Engineer: The target is a bacterial HTH arsR-type domain-containing protein.

Target sequence: MPHYNLPHNHGQKMASVLEKMPTGEDFQSVAEIFSGLGDSSRLRILWLLCHCEECTYNIAAAFGMSNPAASHHLRILKNSGLITSRRSGKEVYYTLADTPEARLLHKAVDSLFHITCPKE

Starting minibinder: PSLAERLRMKLSPEQRRRVQAALDELQEELREIREIRRSGKASPATEIVINFLEKAIAVLEAILAN

Structure prediction before any mutation:
């Protein structure tokens, strides 16, 4: 079992989610179809937030990017209305927005990954 | 190879079935999101998701036409 060394421990399920993560090649391939909307790193963040709630620091660590880079992608996703945030104590947490649009996008992303990865 | 590169290659029957299945799902999702727009509940995310789905559908249709 892979163990991710996350900067923050929120009692969250991120480690189990990351065990099911698509490959970097799959993320890049899907992002390239949607080049006007997609960036492979931004798609990775969106995919993660479809499955769990996380802070910027853990997101940056999980995908090997700087905190400013993760913040940039999160700002874009939040401004689009696809993710939302909440404050709890000292932390800001992000997750997929609870809207029909965000749920439909989640289904579409899953459908596309099923083309490249037959695992259920 | 990238997903785009793989999909531009000649598809096996199994790959063609997977692409068709994804296309069917995306078309249903597009119908659902367009209903949201028609209902007057549209948001900035509504247009983003419609654009995403329309582009994905166009790509998959082009690949299946090969």
């Amino acid at each position: 079992m892979p163990h991710y060394n996350l900067p923050h421990n929120h009692g969250q399920k991120m480690a189990s989610v990351l065990e099911k993560m698509p490959t970097g090649e799959d993320f890049q391939s899907v992002a390239e179809i949607f080049s006007g909307l997609g960036d492979s790193s931004r798609l990775r963040i969106l995919w993660l937030l479809c499955h769990c709630e996380e802070c910027t620091y853990n997101i940056a660590a999980a995908f090997g990017m700087s905190n400013p880079a993760a913040s940039h992608h999160l700002r874009i996703l939040k401004n689009s209305g696809l993710i939302t945030s909440r404050r709890s104590g000292k932390e800001v947490y992000y997750t997929l927005a609870d809207t029909p649009e965000a749920r439909l996008l989640h289904k579409a992303v899953d459908s596309l990954f099923h083309i490249t990865c037959p695992k259920e | 190879p990238s997903l785009a590169e793989r999909l531009r290659m000649k598809l096996s029957p199994e790959q063609r079935r997977r692409v068709q299945a994804a296309l069917d799902e995306l078309q249903e999702e597009l119908r659902e999101i367009r209903e949201i727009r028609r209902s007057g509940k549209a948001s900035p995310a509504t247009e983003i998701v419609i654009n995403f789905l329309e582009k994905a559908i166009a790509v998959l249709e082009a690949i299946l036409a090969n």

Analyst: All the structures and binding outcomes here are computed predictions, not measurements.

Engineer: The first variant has L3Q and L7W in helix 1, and I48Q in helix 3. Leu3 rests against the target's Ser29, Ile33 and Thr116, Leu7 grazes its Ile115, and Ile48 lies on its Ser80. What happens?

Analyst: Predicted binding is about the same, so the starting design remains the reference. Gln3 keeps target Ser29 and makes a backbone hydrogen bond with target Glu32. Trp7 meets target Ile33, and Gln48 hydrogen-bonds to target Ser80. The new contacts may simply offset the lost ones.

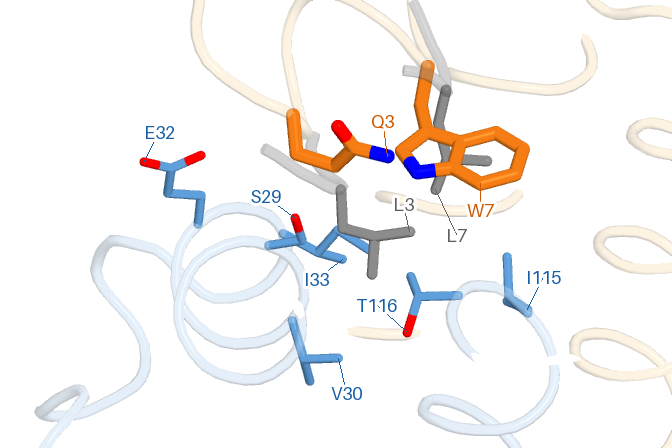
L3Q and L7W near target Ser29, Ile33 and Thr116, with old side chains gray, new ones orange and target residues blue. Only one of the repeated predictions is pictured each time, with dashes for its possible hydrogen bonds; the text follows the consensus of the predictions, so the two can differ.

Engineer: What about P44R alone? Pro44, at the start of helix 3, only brushes target Ser80.

Analyst: Predicted binding is stronger, and this becomes the reference. Arg44 settles against Ser80, probably because its long side chain reaches a surface that proline's compact ring cannot cover.

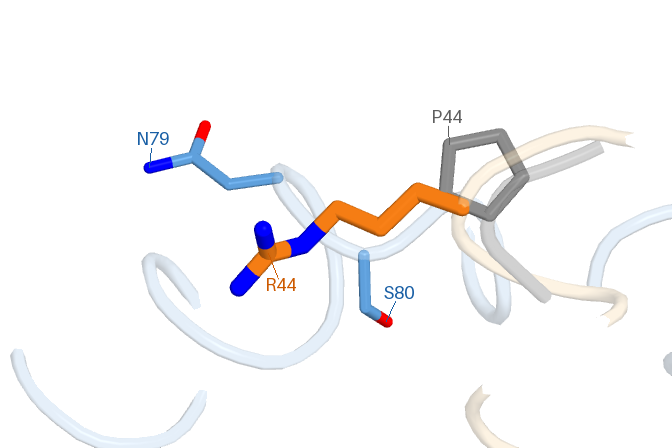
P44R beside target Asn79 and Ser80.

Engineer: Take K55V, A56R and L60V, all in helix 3. Lys55 and Ala56 have faint contact with target Phe34 and Leu112 respectively, while Leu60 leans on target Ile115.

Analyst: This is expected to be a much weaker binder, with no reliable bound structure. Arginine may be too large and charged for that hydrophobic patch, and valines favor helices less, but the effects can't be separated.

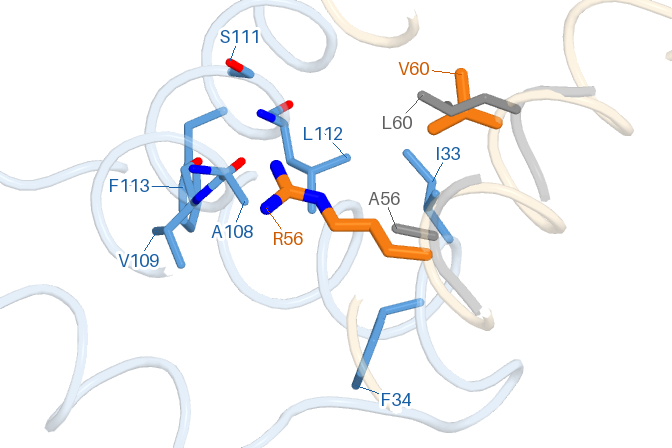
A56R and L60V overlaid on the earlier pose, near target Phe34 and Leu112.

Engineer: How do R18N, S43K and A45T fare? Arg18 in helix 2 skims target His114, Ile115 and Cys117. Loop residue Ser43 is just within reach of target Glu101, and Ala45 in helix 3 sits against target Gly81 and Glu101.

Analyst: Predicted binding is weaker, so we keep the reference. Lys43 forms a salt bridge with Glu101, and Thr45 hydrogen-bonds to the target's Ser80 backbone, while Asn18 retains only a trace of contact with Ile115. The contacts don't clearly explain the decline, though threonine may crowd a close approach between the chains.

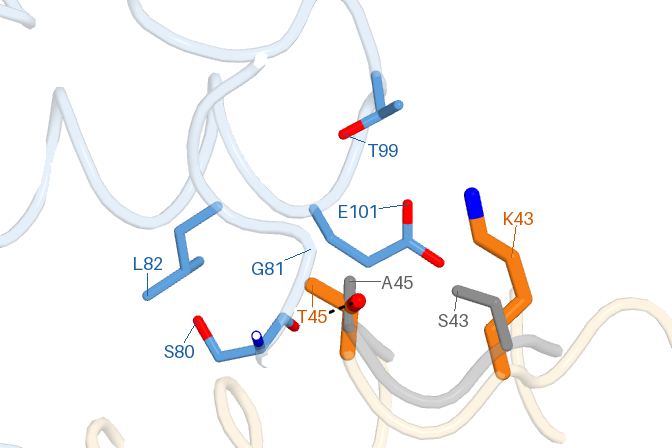
A45T and S43K near target Ser80, Gly81 and Glu101.

Engineer: Next come A4R, E29M and R44K. Ala4 in helix 1 has no lasting contact, Glu29 in helix 2 lies across target Leu104, Lys107 and Ala108, and Arg44 rests on target Ser80.

Analyst: The variant is expected to be a stronger binder, and all three mutations carry forward. Arg4 stays clear of the target. Met29 covers the same residues as the glutamate, plausibly suiting the nonpolar leucine and alanine better. Lys44 keeps Ser80 and hydrogen-bonds to the target's Asn79 backbone. No single mutation can be given the credit.

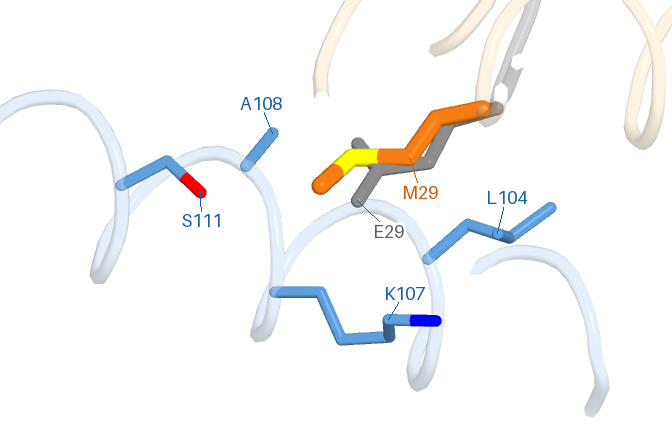
E29M against target Leu104, Lys107 and Ala108.

Engineer: And E32F, I48R and V49N? Glu32 in helix 2 touches target Leu104. In helix 3, Ile48 touches target Ser80 and Val49 touches target Glu101.

Analyst: Predicted binding is far weaker, and the complex is too uncertain to read contacts from. Exchanging two hydrophobic side chains for polar ones might loosen this end of helix 3, although the new phenylalanine could also contribute.

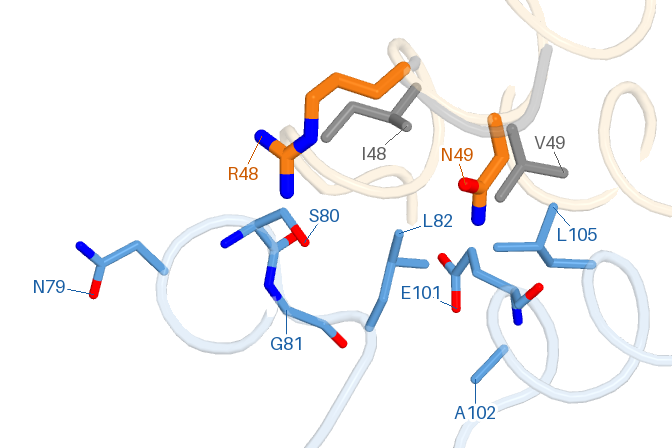
V49N and I48R superimposed on the earlier pose, near target Ser80 and Glu101.

Engineer: Suppose we combine L26K and L60M. Leu26 in helix 2 sits on target Ala108, and Leu60 on target Ile115.

Analyst: That gives a much weaker predicted binder, without a dependable pose. Lysine would bring a charge onto a largely nonpolar face, which seems a likelier problem than the conservative methionine, but neither appears alone.

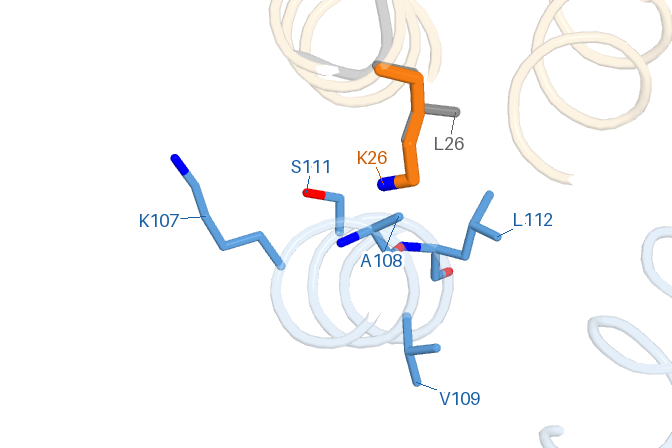
L26K placed on the earlier pose, near target Ala108 and Leu112.

Engineer: What do E25L and F52L do? Glu25 in helix 2 hydrogen-bonds to target Ser111. Phe52 in helix 3 nestles among target Phe34, Leu105, Ala108 and Leu112.

Analyst: Predicted binding is again far weaker, and no convincing complex emerges. Leucine at 25 cannot make the side-chain hydrogen bond, and leucine at 52 may underfill the hydrophobic pocket. Either could matter.

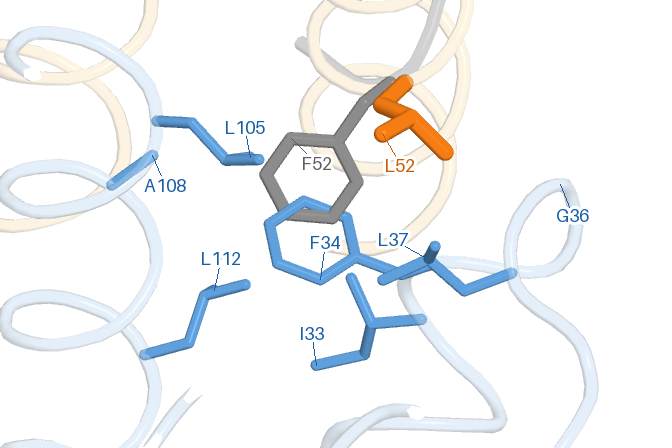
F52L among target Phe34, Leu105, Ala108 and Leu112.

Engineer: Consider E32A, K44Y and F52M. Glu32 meets target Leu104, Lys44 engages target Asn79 and Ser80, and Phe52 occupies that pocket.

Analyst: The variant is expected to be a weaker binder and is set aside. Ala32 still touches Leu104. Tyr44 keeps Ser80 but lacks the bond to Asn79, and Met52 holds Phe34 and Leu105 while losing Ala108 and Leu112. The losses at either position might account for the result.

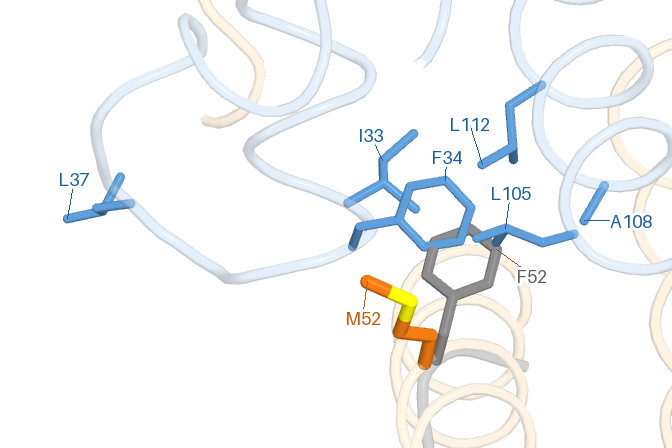
F52M near target Phe34, Leu105 and Leu112.

Engineer: How about L26W with A56T? In the reference, Leu26 contacts target Ala108 and Ala56 contacts target Leu112.

Analyst: Predicted binding is much weaker. Trp26 spreads over target Ala108, Ser111 and Leu112, even hydrogen-bonding to the serine, but Thr56 makes only glancing contact. Elsewhere, binder Arg18 loses target Pro118, and binder Lys44 loses its bond to Asn79. The extra bulk may shift the binder out of its fit.

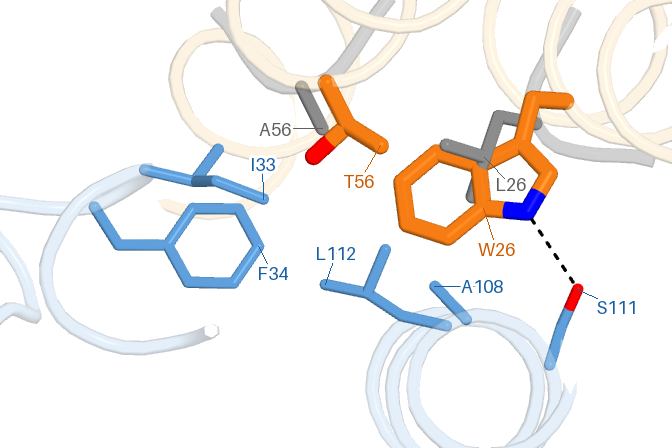
L26W and A56T near target Ala108, Ser111 and Leu112.

Engineer: Here are V19M, E25T and M29W, all in helix 2. Val19 grazes target Ile115, Glu25 bonds to target Ser111, and Met29 covers target Leu104, Lys107 and Ala108.

Analyst: A far weaker binder is predicted, with no trustworthy placement on the target. Threonine may be too short to reach Ser111, and the larger residues could crowd the neighboring helices. Both variants that replace Glu25 do badly, though each has other mutations.

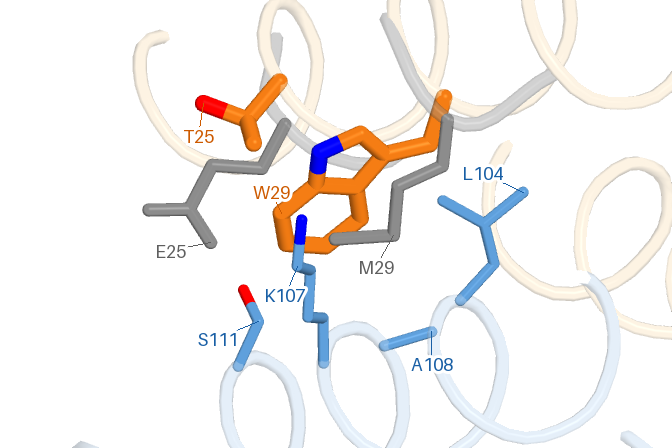
M29W and E25T near target Leu104, Ala108 and Ser111.

Engineer: Does S2T make a difference? Ser2, in the N-terminal loop, has no persistent target contact.

Analyst: Predicted binding is essentially unchanged, and the reference stands. Thr2 only brushes target Ser29 and Glu32, while binder Leu3 picks up target Thr116. An added methyl group at the periphery probably buries little.

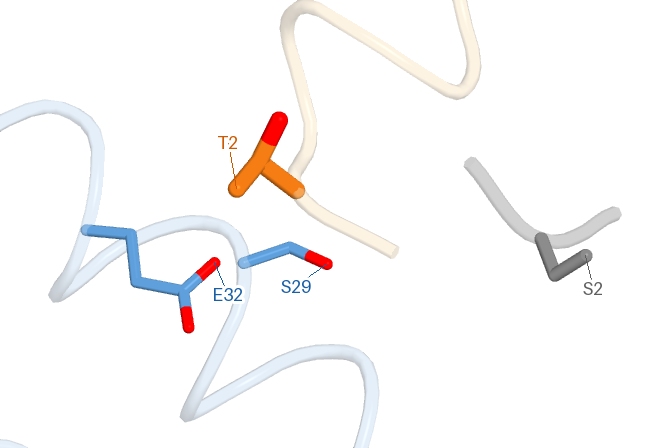
S2T near target Ser29 and Glu32, with the old binder overlaid on the new pose.

Engineer: What if V19A is paired with F52M? Val19 has marginal contact with target Ile115, and Phe52 sits among target Phe34, Leu105, Ala108 and Leu112.

Analyst: Predicted binding is stronger, making this the new reference. Ala19 rests against Ile115, and Met52 meets target Phe34, Leu37 and Leu105. Binder Arg18 and Ala22 gain contact with target His114 and Ser111 respectively, although binder Leu60 leaves Ile115. The smaller residue at 19 may let helix 2 lie closer. Since F52M also appears in a weaker predicted binder, its effect seems to depend on the accompanying mutations.

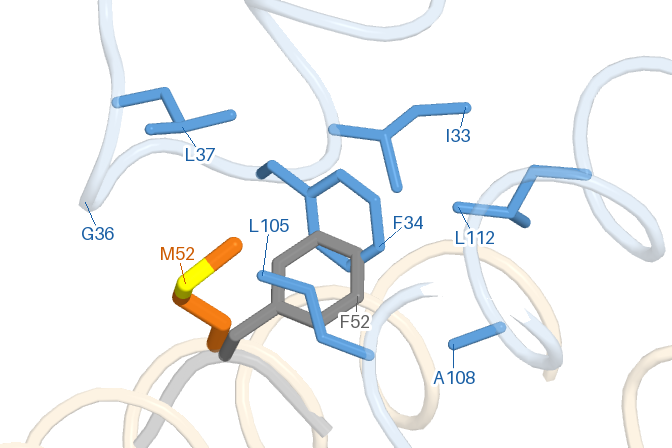
F52M beside target Phe34, Leu37 and Leu105.

Engineer: Now take K44Y, K55N and A56Q. Lys44 engages target Asn79 and Ser80, Lys55 hydrogen-bonds to target Ser35, and Ala56 lies against target Phe34.

Analyst: This is expected to be a much weaker binder. Tyr44 and Asn55 lose the lysines' hydrogen bonds. Gln56 reaches target Ile33, Phe34 and Leu112 and bonds to the Phe34 backbone, but binder Met52 loses target Leu37. Every variant that enlarges Ala56 does poorly, suggesting limited room, although none isolates that change.

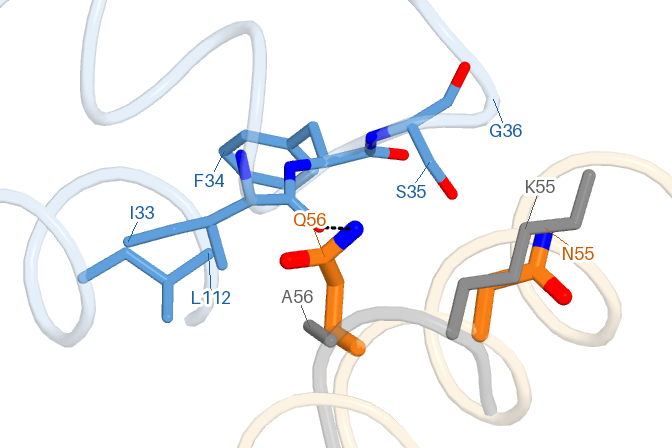
A56Q and K55N near target Phe34, Ser35 and Leu112.

Engineer: What comes of K41Y and V49P? Lys41, in the loop before helix 3, skims target Glu101, and Val49 presses against it.

Analyst: Predicted binding is far weaker, leaving no credible pose to inspect. Proline lacks the backbone NH needed for helical hydrogen bonding, so it probably distorts helix 3. Losing a positive charge near the glutamate might also hurt.

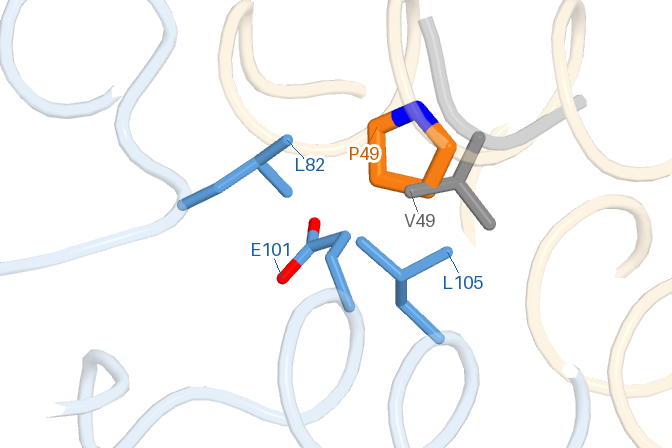
V49P mapped onto the earlier pose, near target Leu82, Glu101 and Leu105.

Engineer: And L26I, M52F and K55R? Leu26 touches target Ala108, Met52 touches target Phe34, Leu37 and Leu105, and Lys55 bonds to target Ser35.

Analyst: The result is expected to be a stronger binder and takes over as the reference. Ile26 keeps Ala108 and adds target Leu112. The restored Phe52 fits among target Ile33, Phe34, Leu105, Val109 and Leu112, and binder Arg18 bonds to the target's Cys117 backbone. Arg55 gives up the Ser35 bond and hardly touches the target. Fuller hydrophobic packing is a plausible reason, though the mutations come as a set.

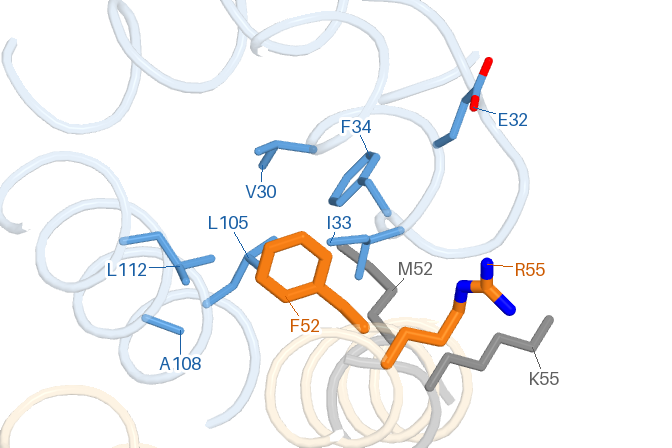
M52F and K55R near target Ile33, Phe34, Leu105 and Leu112.

Engineer: What about R6I, L11K and S43T? Arg6 in helix 1 grazes target Glu25 and Asp26. Loop residues Leu11 and Ser43 lightly touch target Ile115 and Glu101 respectively.

Analyst: Predicted binding is weaker, so these are dropped. Ile6 brushes target Ser29, Lys11 has no stable contact, and Thr43 stays marginally in touch with Glu101. Such faint contacts explain little, but Arg6 may offer attraction to the acidic patch, and Leu11 may support the binder's fold.

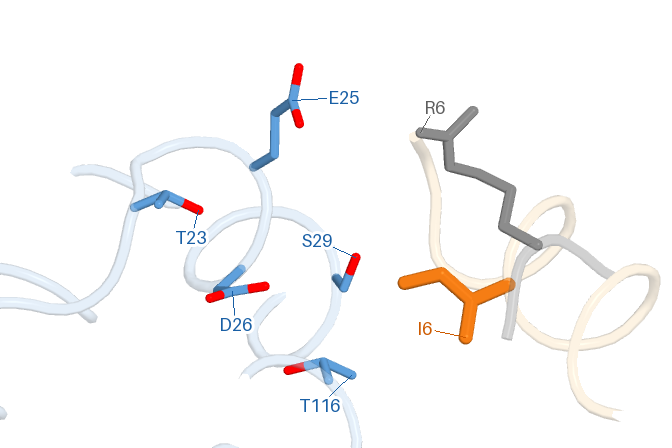
R6I near target Glu25, Asp26 and Ser29.

Engineer: Which design is best overall?

Analyst: The current reference, which differs from the start by A4R, V19A, L26I, E29M, P44K and K55R. Its predicted binding is much stronger than the starting design's, and its interface is modelled with confidence.

Its sequence: PSLRERLRMKLSPEQRRRAQAALDEIQEMLREIREIRRSGKASKATEIVINFLERAIAVLEAILAN

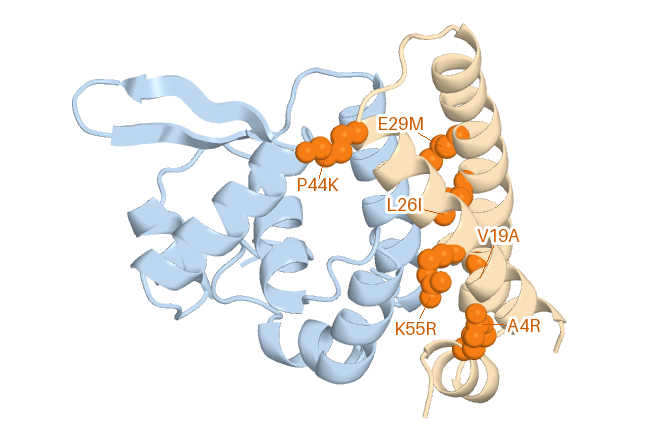
The whole complex, with the target pale blue, the binder pale orange and the side chains that differ from the start as orange spheres.

Engineer: What does this target want from a binder?

Analyst: The predictions favor a closely fitted hydrophobic face on helices 2 and 3. Binder position 52 suits phenylalanine, or in some settings methionine, against target Phe34 and Leu105. Position 26 suits isoleucine or leucine over target Ala108, and position 29 suits methionine across target Leu104, Lys107 and Ala108. Small alanines are favored at 19 and 22 against target Ile115, at 45 beside target Gly81, and at 56 against target Leu112. Binder Val49 and Leu60 are best kept nonpolar, meeting target Glu101 and Leu112 respectively.

Around that face, the predictions favor polar anchors: binder Arg18 to the backbone of target His114 and Cys117, Glu25 to target Ser111, Thr46 to target Glu101, and a long basic residue at 44 beside target Asn79 and Ser80.

They disfavor charge or great bulk at 26, anything larger than alanine at 56, replacing Glu25, and asparagine or proline at 49, though these lessons come from combined mutations. Extra hydrogen bonds and salt bridges do not guarantee stronger predicted binding, and seem useful only when the overall fit is preserved.